Substitutions in a minibinder against the Kagunavirus head-to-tail connector complex protein

The target is the head-to-tail connector complex protein from Kagunavirus.

Target sequence: MSTAFSKRMQGVGTRLLTKFGSTVSLIRAGSKVWDEVLGEYVWSDDEVLPLKAVPVPVNAGLVNGMTIQAGDMIVKADCSVVPKMEDKVQFGGEQWSIVAIEKKMVNDDVVAYFIQVRK

Starting binder sequence: SEVDRVIRDYLAAEPDPRKRRTFLRLARLVLEKGRRNPSVSEDELVDLVDAAEFHVEILPEVPLSALERFIRA

Predicted complex (target, then binder):
């Protein structure tokens, strides 16, 4: 049951977030790459990765003014895109910085990412 | 049935009574859908039970009424 169950939960997560999620994108900054033709470093383009996700406010009872601040959001995303701390998250016409990433596990499989974000 | 077994397995494993109550409410709708719609496959009904479980465990922010309509559709 465990491995088959966790794979079903991944699929369910994707379907629910596709159906009920918001318009959310993960923005991954480009990097300097050596261009052999120009003989110089150039910046690669940023990546815009659609997320199957829903942003929700942090639980007000957990706000402590340090690790969890008022105005923080949790972006609950499926596991199809793996977030990195250097990424930004865009929703509601605004861009947010990632503060923390929590993996939600069933058995040994990630079924969702809870991404804490801050403006 | 497989649907009944999946429902029983979750209820037996989940100690939180609030999660059990919400899951039971959704599971009852899945069973009702199966009773009223014989053409719906058992695999589809199991998928709906899995969706109820995912909602309760991972994504309670989806309004319960929206998920109930999703199950009924």
């Amino acid at each position: 049951m465990s491995t088959a169950f966790s794979k079903r939960m991944q699929g369910v997560g994707t379907r629910l977030l596709t159906k009920f999620g918001s318009t959310v994108s993960l923005i991954r900054a480009g990097s300097k790459v050596w261009d052999e033709v120009l003989g110089e470093y150039v910046w690669s383009d940023d990546e815009v990765l659609p997320l199957k996700a829903v942003p929700v406010p942090v639980n007000a009872g957990l706000v402590n003014g340090m690790t969890i601040q008022a105005g923080d959001m949790i972006v609950k995303a499926d596991c199809s895109v793996v977030p990195k701390m250097e990424d930004k998250v865009q929703f509601g016409g605004e861009q947010w910085s990632i503060v923390a990433i929590e993996k939600k596990m069933v058995n040994d499989d990630v079924v969702a990412y809870f991404i804490q974000v801050r403006k | 049935s497989e649907v009944d077994r999946v429902i029983r397995d979750y209820l037996a494993a989940e100690p939180d009574p609030r999660k059990r109550r919400t899951f039971l409410r959704l599971a009852r709708l899945v069973l009702e859908k199966g009773r009223r719609n014989p053409s719906v496959s058992e695999d589809e009904l199991v998928d709906l039970v899995d969706a109820a479980e995912f909602h309760v465990e991972i994504l309670p922010e989806v309004p319960l009424s929206a998920l109930e309509r999703f199950i009924r559709a």

All structures and binding outcomes here are computer predictions, not measurements.

1. The first trial applies E14T/E61D to the starting design. Both binder residues lie in loops: Glu14 has no consistent contact with the target, while Glu61 rests against target Val56 and forms a salt bridge with target Lys76. The pair ranks lower, and the start remains the running best. The variant cannot be placed reliably on the target, and this trial alone cannot separate the two substitutions.

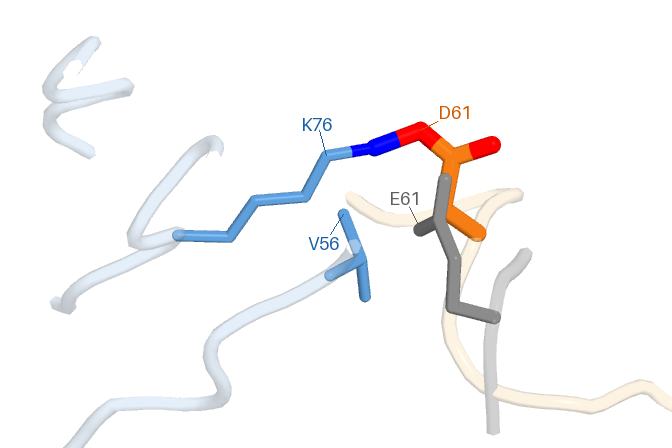
E61D is shown with the old side chain in gray, the new one in orange, and target Val56 and Lys76 in blue. Throughout, dashed lines are the polar contacts of just the one model drawn; the description keeps to bonds found in a majority of the models.

2. E61D is now made alone, shortening the binder side chain that meets target Val56 and Lys76. The result is a predicted loss, again with no dependable binding geometry. Aspartate keeps the charge but is one methylene shorter, so reach may matter in this design.

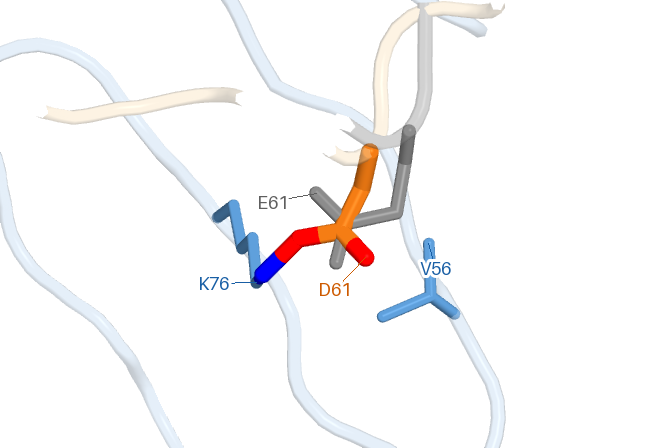
E61D is shown beside target Val56 and Lys76.

3. F54Q replaces an aromatic ring in the binder's helix 3 that lies across Met9, Val12, Gly13 and Leu16 of a target helix. It is predicted to be damaging. No clear docking arrangement emerges, but a polar amide is probably a poor cover for this nonpolar patch, where the glycine leaves room for a ring.

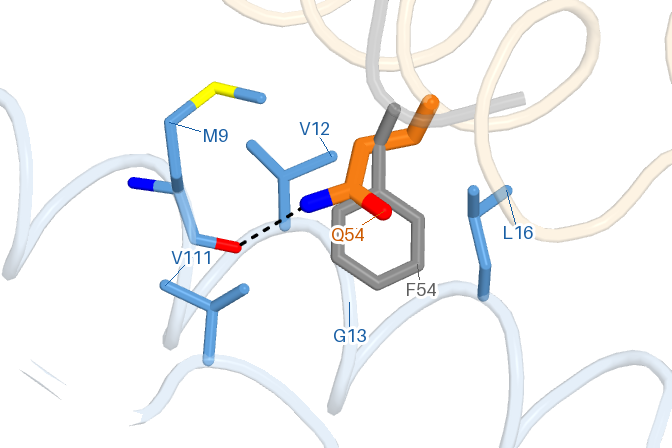
F54Q is shown among target Met9, Val12, Gly13, Leu16 and Val111.

4. D47I/F70V alters two binder helices. Asp47 in helix 3 only grazes target Val12 and Arg15, while Phe70 in helix 4 leans on target Lys19 and Phe20. The variant ranks worse. Its placement is too uncertain to read contacts from; losing the ring is a plausible cause, though D47I could also contribute.

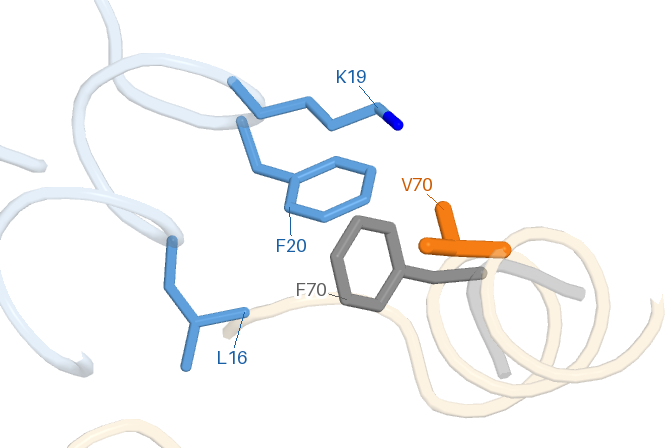
F70V is shown near target Leu16, Lys19 and Phe20.

5. E53R reverses the charge of a binder residue in helix 3 that touches target Phe5. It is predicted to be tolerated, with no real change in rank, and is not kept. Arg53 still touches that ring, and binder Ala51 picks up target Val12. The sign of the charge seems to matter little here.

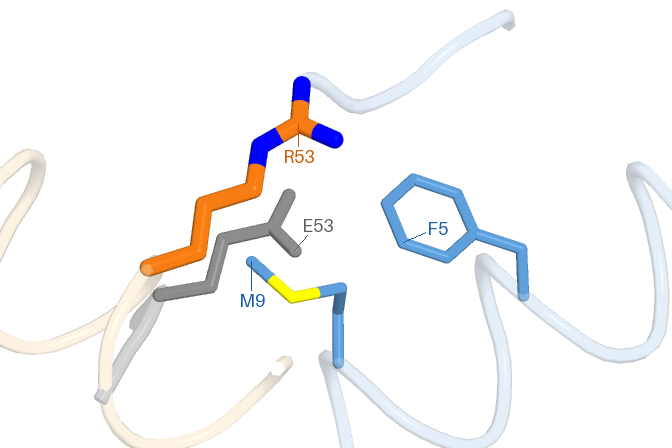
E53R is shown with target Phe5 and Met9.

6. E53I puts a branched hydrocarbon in place of the same glutamate beside target Phe5. This brings a large predicted gain and becomes the running best. Ile53 contacts both Phe5 and Met9 of the target; elsewhere, binder Ile58 reaches target Lys104 and binder Phe70 reaches target Leu16. A nonpolar side chain probably suits phenylalanine and methionine neighbors better than either charged residue does, since burying a charge means stripping away its water.

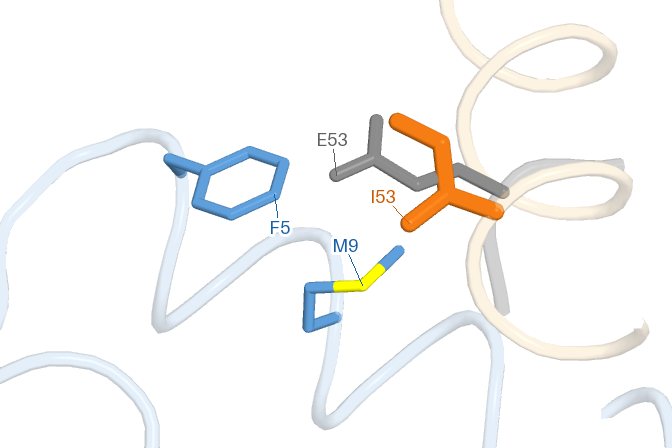
E53I is shown with target Phe5 and Met9.

7. With Ile53 in place, E61D/L67I shortens the binder glutamate at target Val56 and Lys76 and reshapes a helix 4 leucine that brushes target Leu16. The combination ranks far lower. Asp61 keeps the salt bridge but lies less closely along target Lys76, and Ile67 meets target Phe20. Binder Asp50 trades target Met9 for Phe5, and binder Ala51 loses target Leu16. These shifts suggest a wider change in fit, attributable to either substitution or both.

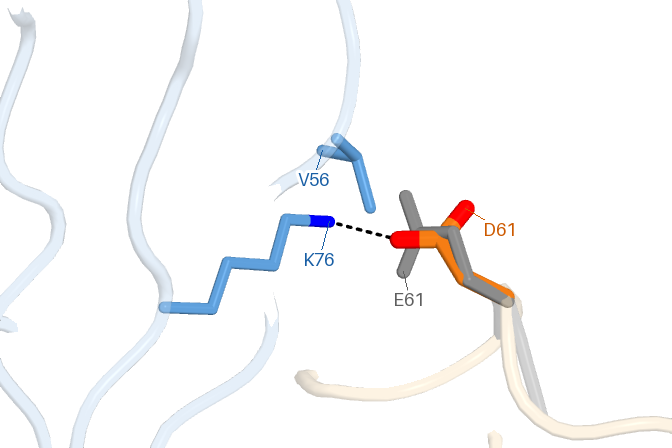
E61D is shown next to target Val56 and Lys76.

8. E61D is tried by itself on the Ile53 design, where the glutamate still meets target Val56 and Lys76. A large predicted loss follows, even without L67I. Asp61 retains both partners and the salt bridge, but binder Ile58 loses its backbone hydrogen bond to target Lys76 and its contact with target Lys104, while binder Val46 leaves target Arg8. In this design, holding the bridge with a shorter side chain may pull helix 3 out of position.

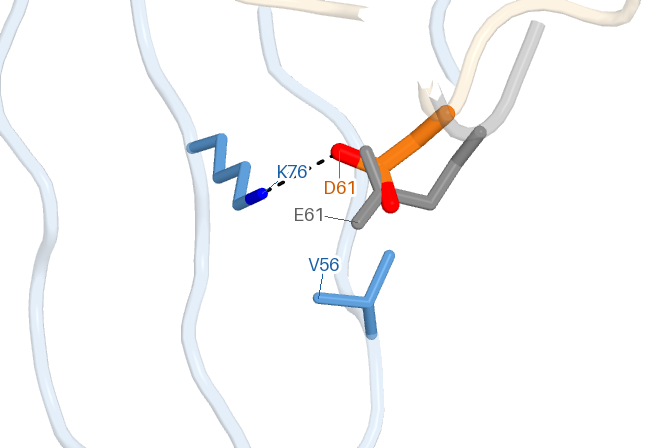
E61D is shown with Val56 and Lys76 of the target.

9. F70Y adds a hydroxyl to the binder's helix 4 ring, which now contacts target Leu16 and Lys19. It is predicted to be advantageous and joins E53I in the running best. Tyr70 keeps those partners and also touches target Phe20, while binder Asp50 gains target Val12. No new hydrogen bond appears, so the benefit may come from a better seated ring.

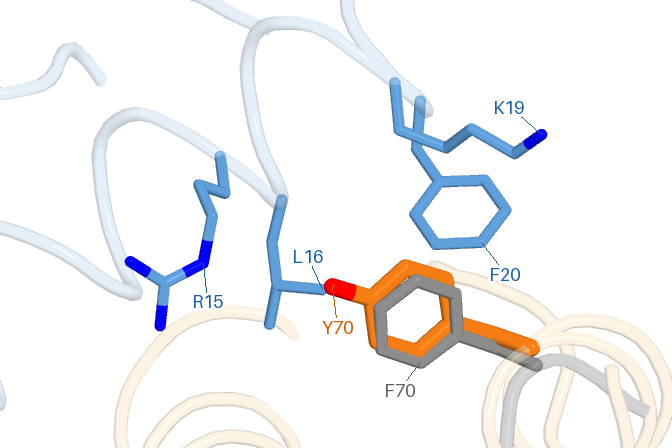
F70Y is shown among target Arg15, Leu16, Lys19 and Phe20.

10. V46Q/F54S makes two positions in the binder's helix 3 polar. Val46 sits against target Arg8, and Phe54 spans target Met9, Val12, Gly13, Leu16 and Leu17. The variant ranks far worse. Gln46 preserves the arginine contact, but Ser54 only skims the patch; binder Ile58 also loses target Lys104, and binder Tyr70 loses target Leu16. Removing the ring is the likelier cause, in line with F54Q, although this trial does not isolate it.

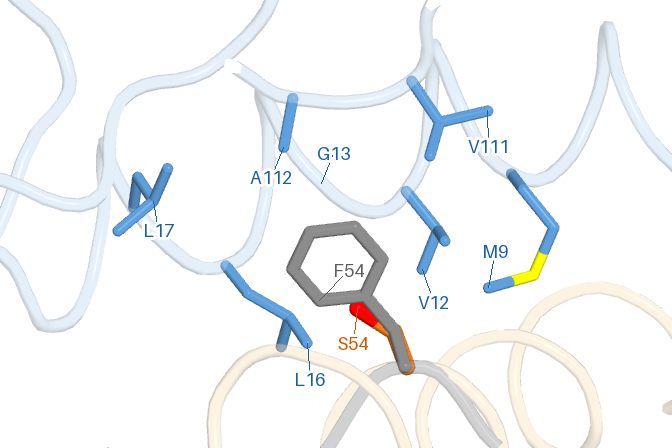
F54S is shown with target residues including Met9, Val12, Gly13, Leu16 and Leu17.

11. L59F enlarges a binder loop residue that nestles against target Leu17 and Lys76. It is predicted to be severely damaging. The variant has no trustworthy bound arrangement, so contacts offer no explanation. The space that takes leucine may be too tight for a rigid ring.

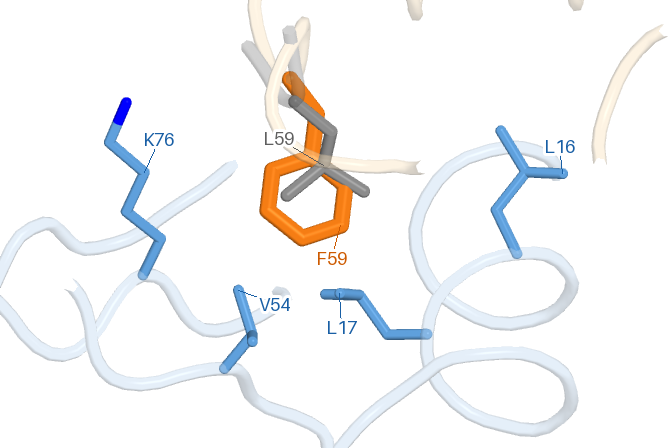
L59F is shown near target Leu16, Leu17, Val54 and Lys76.

12. A51E introduces an acid where the binder's helix 3 presents only a methyl group to target Leu16. The predicted loss is large. Glu51 touches target Val12 and Leu16 and forms salt bridges with target Arg15 and Lys19, and binder Tyr70 gains a hydrogen bond to that lysine. However, binder Val46, Ile53 and Tyr70 part from target Arg8, Met9 and Leu16, respectively. The extra bulk probably disturbs the surrounding packing by more than the new charge pairs repay.

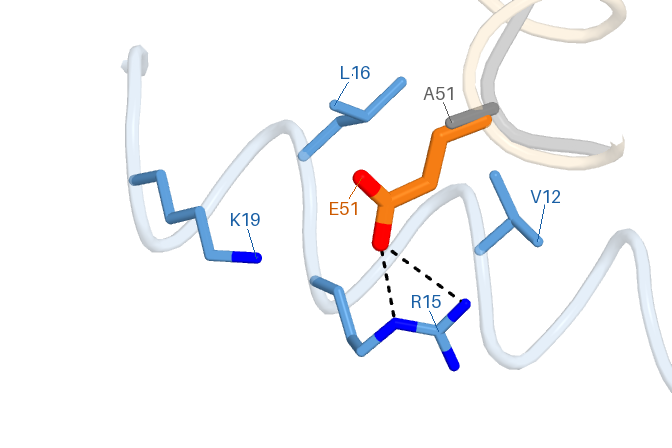
A51E is shown among target Val12, Arg15, Leu16 and Lys19.

13. V6M/Y70V changes binder Val6, in helix 1 at the fringe of target Arg8, and binder Tyr70, which covers target Leu16, Lys19 and Phe20. This variant ranks much lower. Met6 stays peripheral, Val70 reaches only target Phe20, and binder Ile53 loses target Phe5 and Met9. Valine seems too small to replace the ring, though both trials that put it there include a second substitution.

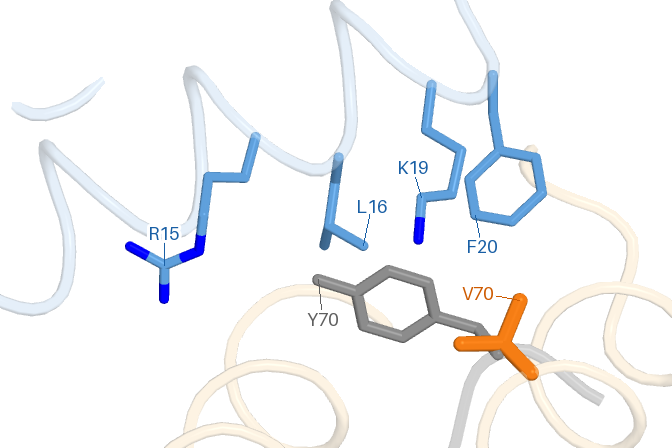
Y70V is shown with target Arg15, Leu16, Lys19 and Phe20.

14. I58V trims a carbon from a binder residue in helix 3 that contacts target Lys104 and Phe114 and hydrogen bonds through its backbone to target Lys76. It ranks lower. Val58 holds the hydrogen bond and the phenylalanine contact but falls short of target Lys104. The smaller side chain likely fills the space over the target's strands less well.

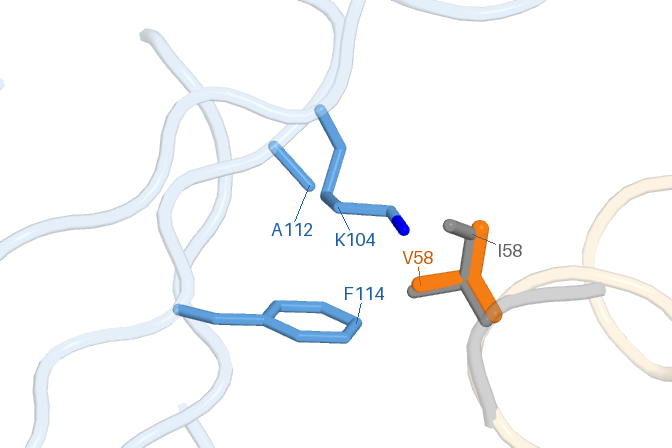
I58V is shown beside target Lys104, Ala112 and Phe114.

15. A51I exchanges the binder alanine facing target Leu16 for a larger nonpolar residue. The outcome is a predicted loss. Ile51 adds target Val12, but binder Val46, Asp50 and Tyr70 lose target Arg8, Val12 and Leu16, respectively. Since glutamate and isoleucine both unsettle their neighbors, size is probably the shared problem at this position.

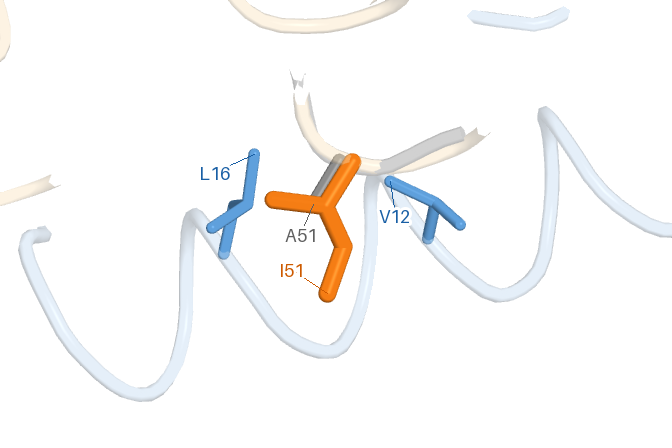
A51I is shown with target Val12 and Leu16.

16. D47N/D50A removes two negative charges from the binder's helix 3. Asp47 now forms a salt bridge with target Arg15, while Asp50 forms one with target Arg8 and also touches target Met9 and Val12. The pair ranks higher, and both substitutions enter the running best. Asn47 hydrogen bonds to target Arg8, and Ala50 fits against target Phe5, Arg8 and Val12. Binder Asp43 takes over the salt bridge to that arginine and adds a backbone hydrogen bond, and binder Val6 meets target Phe5, although binder Phe54 and Ile58 lose target Val12 and Lys104, respectively. Moving the charge pair away from the nonpolar patch may explain the gain, but neither substitution can be credited alone.

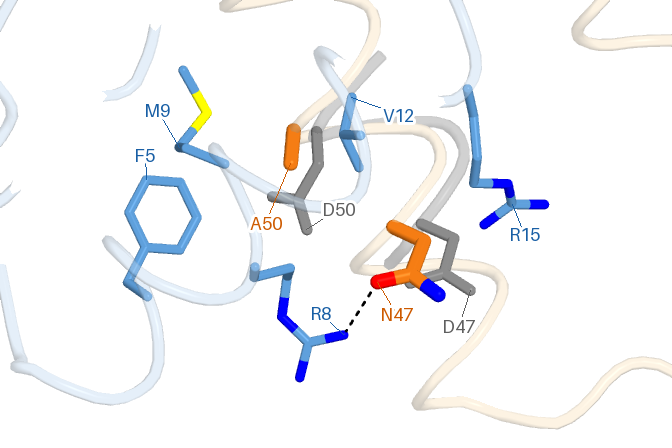
D47N/D50A is shown with target Phe5, Arg8, Met9, Val12 and Arg15.

17. E61D is applied to this updated binder, whose glutamate touches target Val56 and pairs with target Lys76. Here it is predicted to be tolerated, ranking about level, and Glu61 is retained. Asp61 contacts both residues and keeps the salt bridge, without the losses elsewhere seen in trial 8. Perhaps the revised helix 3 accommodates the shorter reach: the cost of a substitution can depend on the rest of the design.

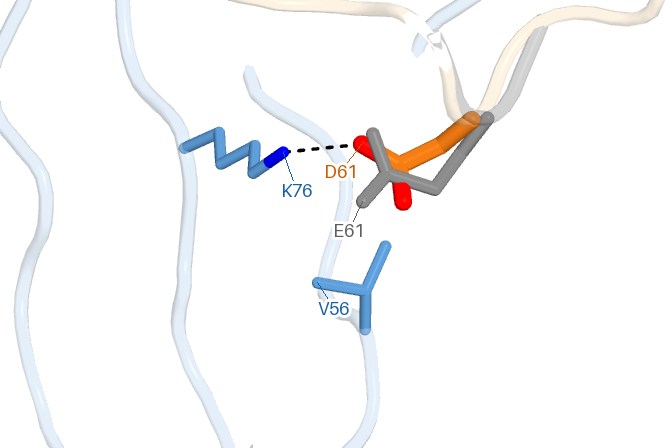
E61D is shown alongside target Val56 and Lys76.

18. V46E/A50D places acids at binder Val46, which contacts target Arg8, and binder Ala50, which contacts target Phe5, Arg8 and Val12. It is predicted to be strongly damaging. Glu46 hardly reaches the arginine. Asp50 regains its salt bridge to it, but binder Asp43 loses its bonds there and binder Val6 leaves target Phe5. Crowding acids around one arginine beside a nonpolar surface is probably unfavorable, though each substitution's share is unknown.

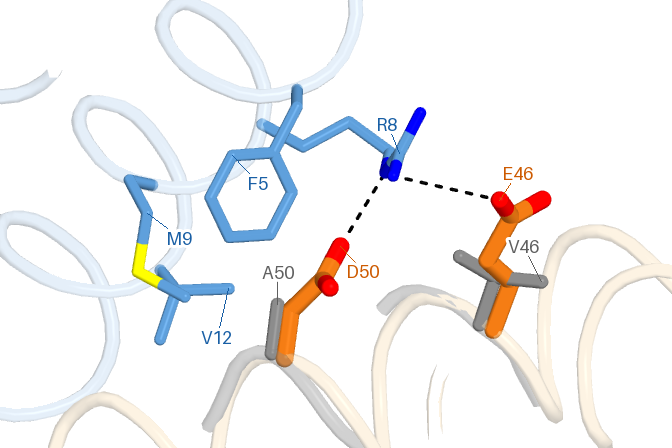
V46E/A50D is shown near target Phe5, Arg8, Met9 and Val12.

19. I58L moves the branch point of the binder side chain now lying on target Ala112 and Phe114. The rank is essentially unchanged, and the running best keeps Ile58. Leu58 preserves the backbone hydrogen bond to target Lys76 and contacts target Lys104 and Phe114. Taken with I58V, this suggests that nonpolar volume matters more here than exact shape.

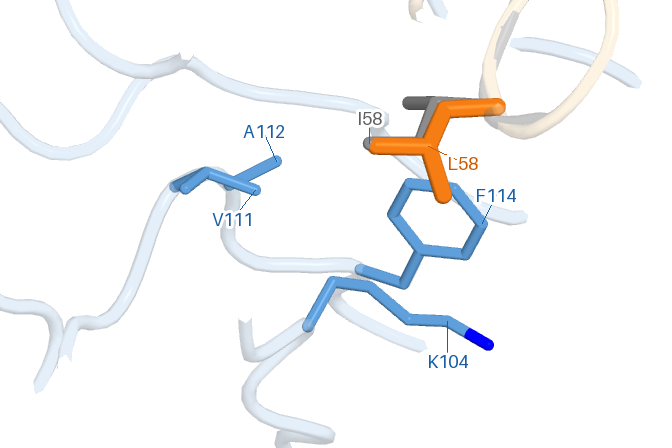
I58L is shown among target Lys104, Val111, Ala112 and Phe114.

The best design overall carries D47N/D50A/E53I/F70Y and ranks far higher than the start in predicted binding.

Final binder sequence: SEVDRVIRDYLAAEPDPRKRRTFLRLARLVLEKGRRNPSVSEDELVNLVAAAIFHVEILPEVPLSALERYIRA

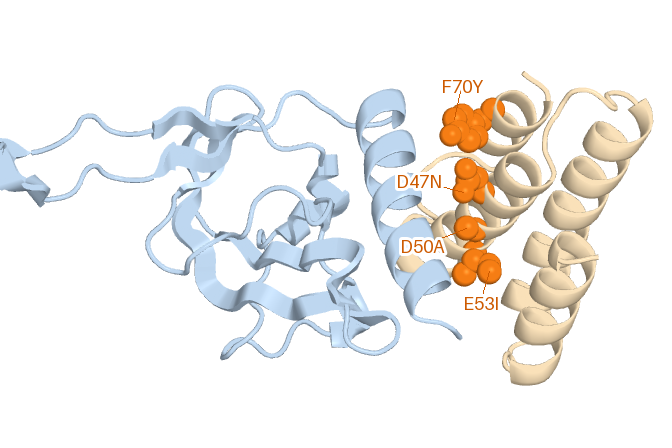
The whole final complex is shown with the target in pale blue, the binder in pale orange, and side chains that differ from the start as orange spheres.

The predictions favor a binder that lays a largely nonpolar face along the target's helical surface from Phe5 to Phe20. On the binder, that means isoleucine at position 53 against target Phe5 and Met9, phenylalanine at 54 over target Gly13 and its neighbors, and a small alanine at 51 facing target Leu16. Binder position 70 does best with an aromatic ring against target Leu16, Lys19 and Phe20, with tyrosine ahead of phenylalanine.

Toward the target's strands, the predictions favor isoleucine or leucine at binder position 58, leucine at 59, and an acid at 61 to pair with target Lys76. Glutamate is the safer acid, since aspartate matches it only in the design that already carries all four retained substitutions. Around target Arg8, the favored arrangement combines binder Asn47 and Ala50, leaving the salt bridge to binder Asp43.

The binder changes predicted to be worth avoiding are polar replacements for Phe54, extra bulk at 51 or 59, a smaller side chain at 58 and probably at 70, and acids at 46 and 50 together. Against this target, added salt bridges do not appear to make up for disturbed packing.